A minibinder against a Branchiostoma replication protein A subunit

The starting design was a 69-residue minibinder that laid two helices against the replication protein A 14 kDa subunit-like protein of Branchiostoma. All structures and outcomes here are computed predictions, untested by experiment.

Target sequence: MGEAFEQAKPRVNASMLPQHIGKFVCLLGEVMDVDPNGLMFAVKTSDGQRVQINLPEPLEEMVSGTVEIVGEVTNNCQVTCQSYILFGGDFDMNLYDEAIKLATEHSKYYPLSESSNF

Starting design: MRYIRIPVRAKSGEYILTLPVPERIPESAKELIRRLLRALAKAYNRGKEEEARRILKIVDEVVDSVKNQ

Folding the sequences together gives this model.
Amino acid sequence: MGEAFEQAKPRVNASMLPQHIGKFVCLLGEVMDVDPNGLMFAVKTSDGQRVQINLPEPLEEMVSGTVEIVGEVTNNCQVTCQSYILFGGDFDMNLYDEAIKLATEHSKYYPLSESSNF
Amino acid sequence: MRYIRIPVRAKSGEYILTLPVPERIPESAKELIRRLLRALAKAYNRGKEEEARRILKIVDEVVDSVKNQ
């Protein structure tokens, strides 16, 4: 009986979103703006770009600091949030990005879920 | 099955990180894993444990990918 059914989502920054439209990605960013109705917020990614995160249901908690988002990339390069994890304000994205870059350089051994056709 | 062991100094103390890997893996995959483990140790040595946990997830994903090849 299988145990790990979910394949890891490709870990991306904002510049990579156009290549993943319609696919699920993992995106880290620092929360910028939170809409008053809780149905969207914006993050600033490590490459300095603003990405809008859309939520299917209103936020039930305050979000701030660094967040990890798993969601689907829309045609206008926004992300529809499936789930998120709050890290707060003291997360070092540069250490995290260093590992992502290493893994991406060896994409043969680091699967990107929808791009594994290569 | 083999194990790669990396000594780590974290704020919570010292311990040895033990990673199971397939006995026969390509040298390029071994090199990638070693570089990722150095990044992992770097995060731990700087007291960045949550970052280290996320890097460890990347390591696990790479090892799983190698196992399936």

The binder's first helix set Leu32 and Leu36 against target Leu102. Its second helix ran from target Phe87 and Phe91, past Ala99 and Ile100, to Tyr109 and Tyr110. Binder Arg35, Lys42, Arg54 and Glu61 formed salt bridges with target Glu105, Glu98, Glu68 and Arg11, respectively. Each variant was built on, and compared with, the best binder so far, called the parent sequence.

1. Swapping in arginine 35 to valine and arginine 54 to glutamine left a far weaker predicted binder. No reliable pose emerged. Both replacements removed salt-bridging charges, opposite target Glu105 and Glu68, which plausibly explained the loss, though their shares could not be separated.

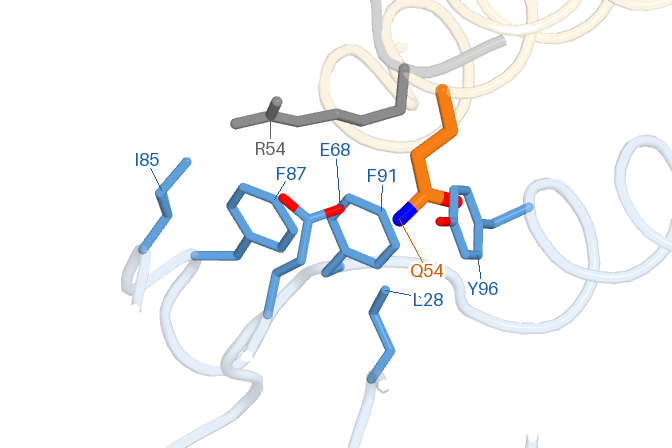
Arginine 54 to glutamine, overlaid on the earlier pose, with the old side chain gray, the new one orange and target residues, including Glu68, Phe91 and Tyr96, blue. Each close-up shows one of several predicted models, with close polar atoms joined by dashes; the text counts only contacts that most of the models share.

2. Carrying arginine 35 to valine and leucine 36 to phenylalanine, the binder was predicted to be far weaker than the parent sequence. It could not be placed with confidence. Valine could not keep the bridge to target Glu105, and phenylalanine may have crowded target Ala99 and Leu102, where leucine had rested.

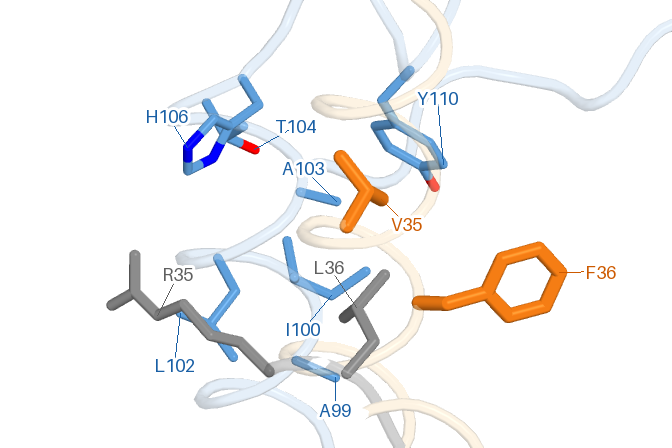
Arginine 35 to valine and leucine 36 to phenylalanine, overlaid on the earlier pose near target Ala99, Leu102 and His106.

3. For glutamate 51 to methionine with glutamine 69 to serine, the computed outcome was negative for binding. The original residues had hydrogen-bonded to the target backbone at Asp92 and Lys108, respectively. Either bond may have been missed, but the new pose was too uncertain to tell.

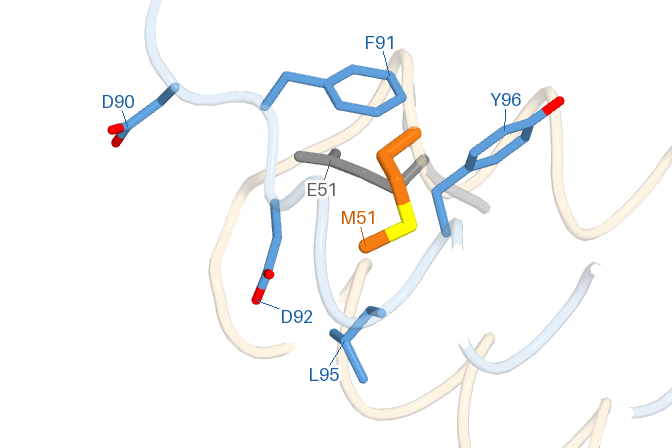
Glutamate 51 to methionine, beside target Phe91, Asp92 and Leu95.

4. Introduced together, lysine 57 to isoleucine and valine 59 to isoleucine boosted predicted binding. Lysine had only grazed target Arg11, whereas isoleucine packed against it, perhaps helping by replacing a like charge with nonpolar surface. Position 59 made no lasting target contact before or after. Binder Lys48 gained a hydrogen bond to the backbone of target Asp90, while binder Glu61 lost its bridge to Arg11. Both replacements were carried forward.

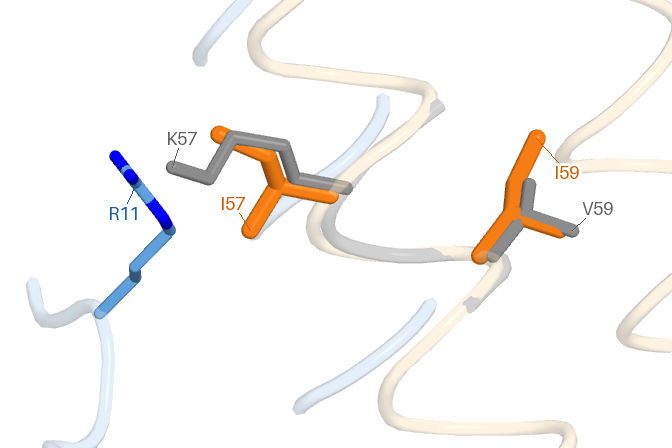
Lysine 57 to isoleucine and valine 59 to isoleucine, with target Arg11.

5. Edited by arginine 46 to aspartate and arginine 54 to glutamate, the binder was expected to bind far less strongly. No dependable pose remained. Binder Arg46 had touched target Leu95, while Arg54 had lain across target Phe87, Phe91 and Tyr96 and paired with Glu68. An acid at 54 probably repelled that partner, although either reversal could have contributed.

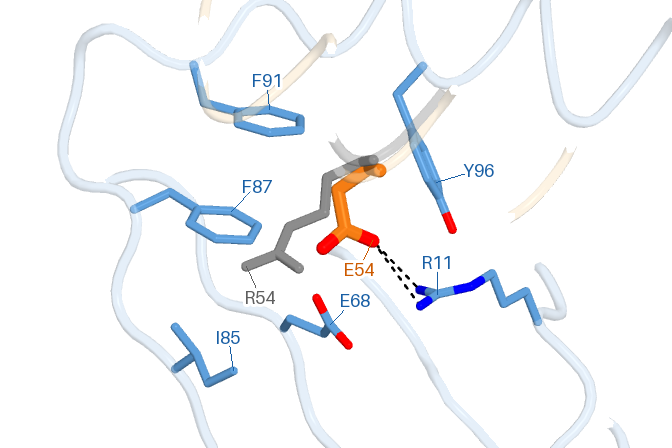
Arginine 54 to glutamate, among target Arg11, Glu68, Phe87, Phe91 and Tyr96.

6. With glutamate 51 to threonine in place, predicted binding rose sharply. Threonine kept the contact with target Phe91 and the hydrogen bond to the backbone of Asp92. A small, neutral side chain probably suited this acidic loop better than a carboxylate. Nearby, binder Arg46 gained a salt bridge to target Asp92, although the bridge to target Glu98 and the hydrogen bond to Asp90 disappeared. This variant became the parent sequence.

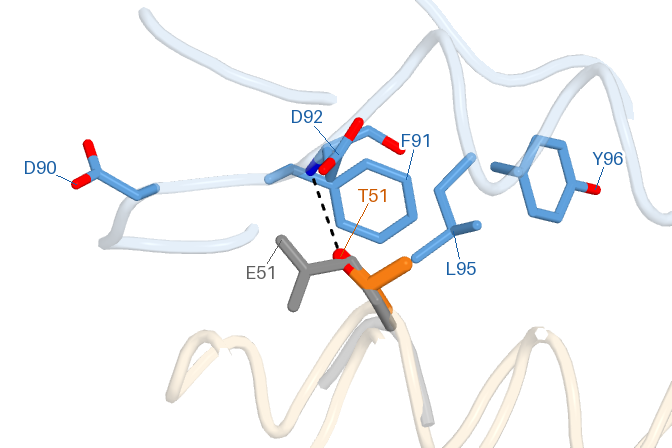
Glutamate 51 to threonine, beside target Asp90, Phe91 and Asp92.

7. Swapping in threonine 51 to serine left a binder predicted to be about equally good. Serine preserved both the packing on target Phe91 and the bond to the Asp92 backbone, suggesting that a small hydroxyl side chain sufficed and the methyl group added little. Threonine was retained.

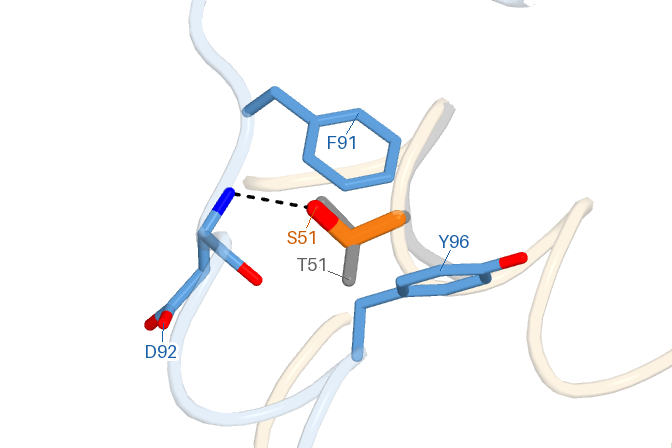
Threonine 51 to serine, with target Phe91, Asp92 and Tyr96.

8. Carrying glutamate 50 to methionine and isoleucine 57 to alanine, the binder was modelled as roughly no different in strength from the parent sequence. Yet it adopted another pose, with position 50 off target Phe87 and Phe91 and position 57 off Arg11. These contacts did not explain the even result, and neither replacement was kept.

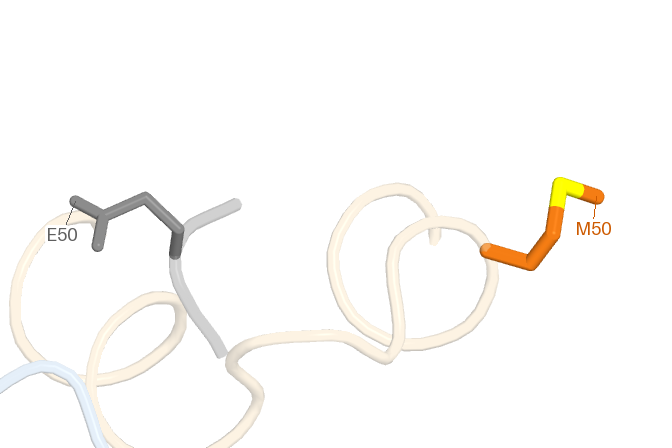
Glutamate 50 to methionine, with the old binder overlaid on the new pose and no target residue near enough to draw.

9. For alanine 39 to leucine with isoleucine 58 to tyrosine, the computed outcome was strongly negative for binding. Both larger residues found new partners: binder Leu39 reached target Glu98 and Ala99, and Tyr58 reached target Ala103 and Tyr110. However, binder Ile55 lost target Leu95 and Ala99, and binder Val62 lost Tyr110. The added bulk may have wedged neighbouring residues off the surface.

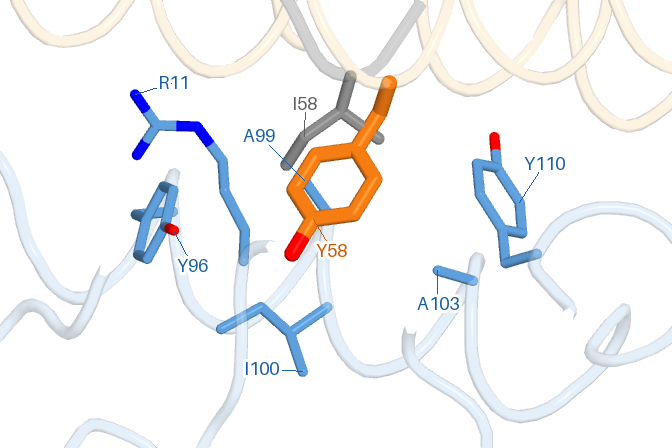
Isoleucine 58 to tyrosine, among target Ala99, Ile100, Ala103 and Tyr110.

10. Placed in the parent sequence, threonine 51 to serine and isoleucine 57 to lysine impaired predicted binding. Serine held threonine's contacts and had been harmless alone, so the lysine was the likely cause. It put a positive charge close to target Arg11, where isoleucine had packed.

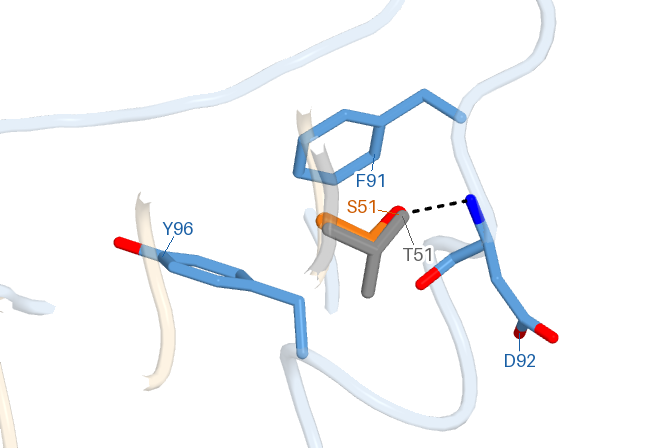
Threonine 51 to serine, near target Phe91, Asp92 and Tyr96.

11. Edited by leucine 32 to arginine and arginine 54 to isoleucine, the binder was expected to bind less strongly. In a shifted pose, binder Arg32 hydrogen-bonded to the target backbone at Leu102, Ala103 and Glu105 but gave up leucine's packing on Leu102, His106 and Tyr109. Binder Ile54 kept the aromatic contacts without the bridge to target Glu68. The new bonds apparently did not repay these losses.

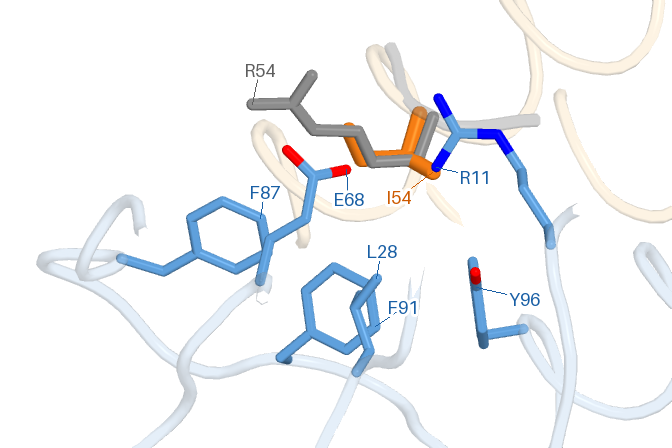
Arginine 54 to isoleucine, among target Glu68, Phe87, Phe91 and Tyr96.

12. With arginine 35 to isoleucine and glutamate 61 to methionine in place, predicted binding fell steeply. The binder shifted, with position 35 leaving target Leu102 and position 61 leaving target Tyr110 and Leu112. Neither new residue found a stable partner, so the extra hydrophobic surface seemingly went unused.

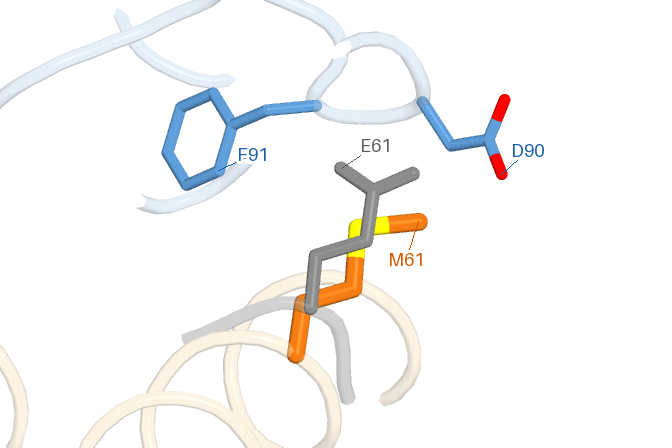
Glutamate 61 to methionine, with the old binder overlaid on the new pose and target Asp90 and Phe91 drawn.

13. Swapping in arginine 35 to lysine left predicted binding about as good as before. Lysine lay against target Leu102 as arginine had, suggesting that either long, basic side chain could serve there. The parent sequence kept arginine.

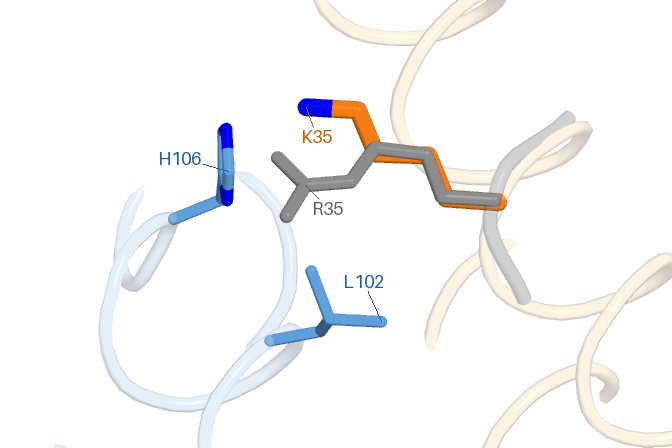
Arginine 35 to lysine, beside target Leu102 and His106.

14. Carrying alanine 43 to glutamate and isoleucine 57 to valine, the binder was predicted to be far weaker than the parent sequence. Its placement was unresolved. Alanine had just brushed target Leu95, and glutamate would have brought bulk and negative charge near target Asp92, while valine offered less surface to target Arg11.

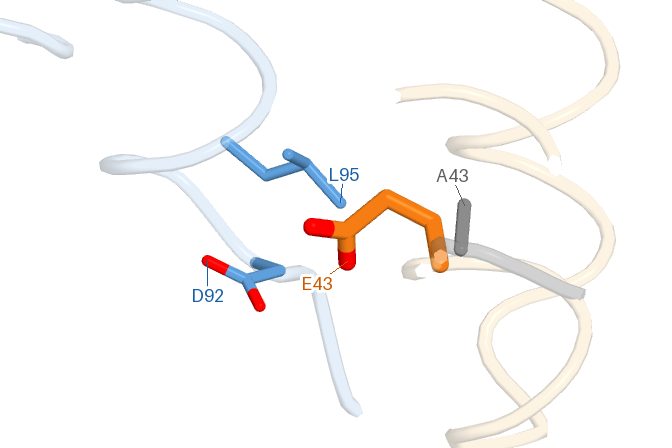
Alanine 43 to glutamate, overlaid on the earlier pose near target Asp92 and Leu95.

15. For isoleucine 57 to valine alone, the computed outcome was essentially flat. Valine only skimmed target Arg11, so avoiding a positive charge seemed to matter more here than close packing. This also pointed to binder Glu43 as the main liability in the previous variant. Isoleucine stayed.

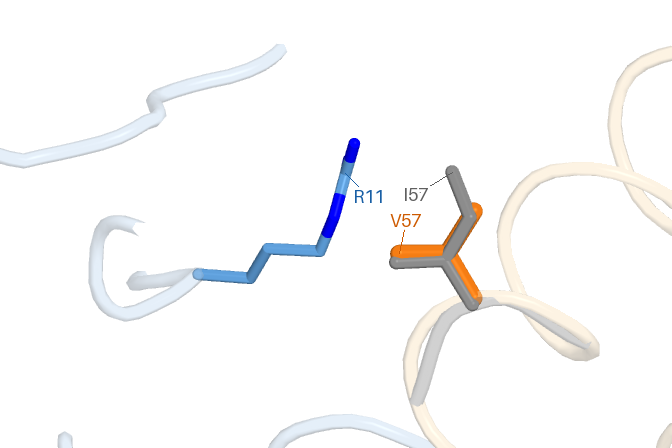
Isoleucine 57 to valine, beside target Arg11.

16. Introduced together, asparagine 45 to serine and arginine 46 to phenylalanine boosted predicted binding. Position 45 remained without a regular target partner, and binder Phe46 merely grazed target Asp92, with which arginine had formed a salt bridge. Binder Thr51 gained packing on target Leu95, but the contacts offered no clear explanation for the improvement. Both replacements were carried forward.

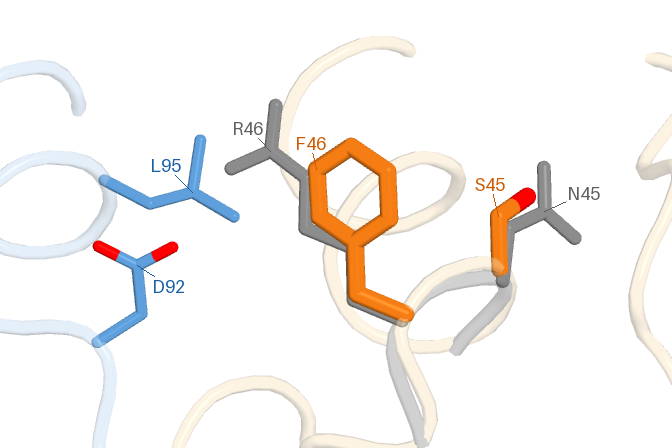
Arginine 46 to phenylalanine and asparagine 45 to serine, with target Asp92 and Leu95.

17. Edited by glutamate 50 to proline, the binder was expected to bind far less strongly. It took a different pose in which position 50 no longer met target Phe87 and Phe91. The earlier methionine variant had lost those contacts without penalty, so proline's constraint on the second helix may have been the problem.

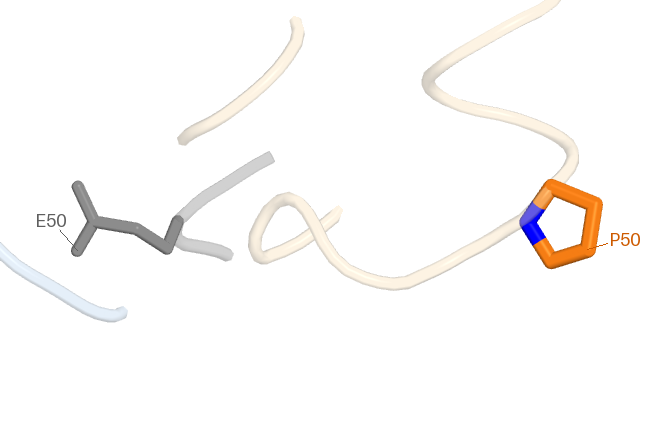
Glutamate 50 to proline, with the old binder overlaid on the new pose and no target residue within drawing range.

18. With leucine 32 to isoleucine and threonine 51 to tryptophan in place, predicted binding fell a long way. No trustworthy pose was found. Tryptophan was probably too large for threonine's place against target Phe91, Asp92 and Leu95, though altered branching at 32 could also have disturbed packing on target Leu102, His106 and Tyr109.

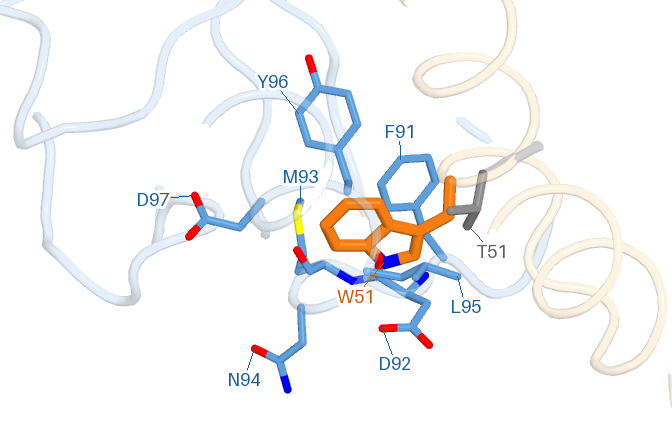
Threonine 51 to tryptophan, overlaid on the earlier pose near target Phe91, Asp92, Leu95 and Tyr96.

The best design was variant 16, which had a confidently modelled interface and far better predicted binding than the start. It carried asparagine 45 to serine, arginine 46 to phenylalanine, glutamate 51 to threonine, lysine 57 to isoleucine and valine 59 to isoleucine.

Final design: MRYIRIPVRAKSGEYILTLPVPERIPESAKELIRRLLRALAKAYSFGKEETARRILIIIDEVVDSVKNQ

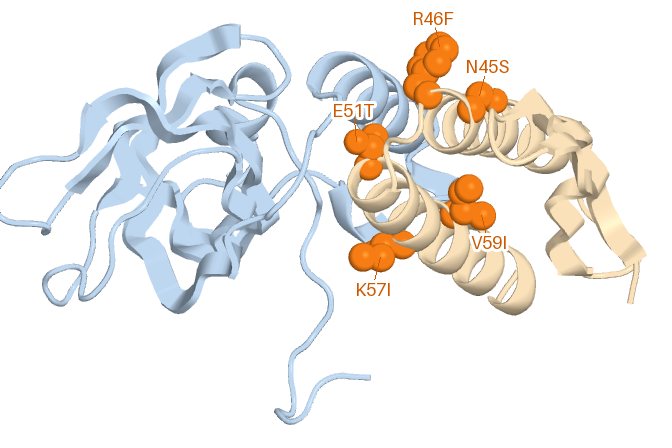
The whole final complex, with the target pale blue, the binder pale orange and side chains that differ from the start as orange spheres.

Overall, the predictions favored an aliphatic core, with binder Leu32, Leu36, Ile55 and Ile58 along the target helix bearing Leu95, Ala99 and Leu102, and binder Val62 and Val66 against target Tyr109. The clearest preference was for a small hydroxyl residue, threonine or serine, at binder position 51, bonding to the backbone of target Asp92. They also favored isoleucine or valine at 57 beside target Arg11, and arginine or lysine at 35 over target Leu102. On evidence from paired replacements only, they favored serine and phenylalanine at 45 and 46, and keeping Arg54 to cover the target's aromatic cluster and pair with its Glu68. They disfavored proline at binder position 50 and, by inference, positive charge at 57, acids at 43, 51 or 54, and bulky aromatics at 36, 51 or 58.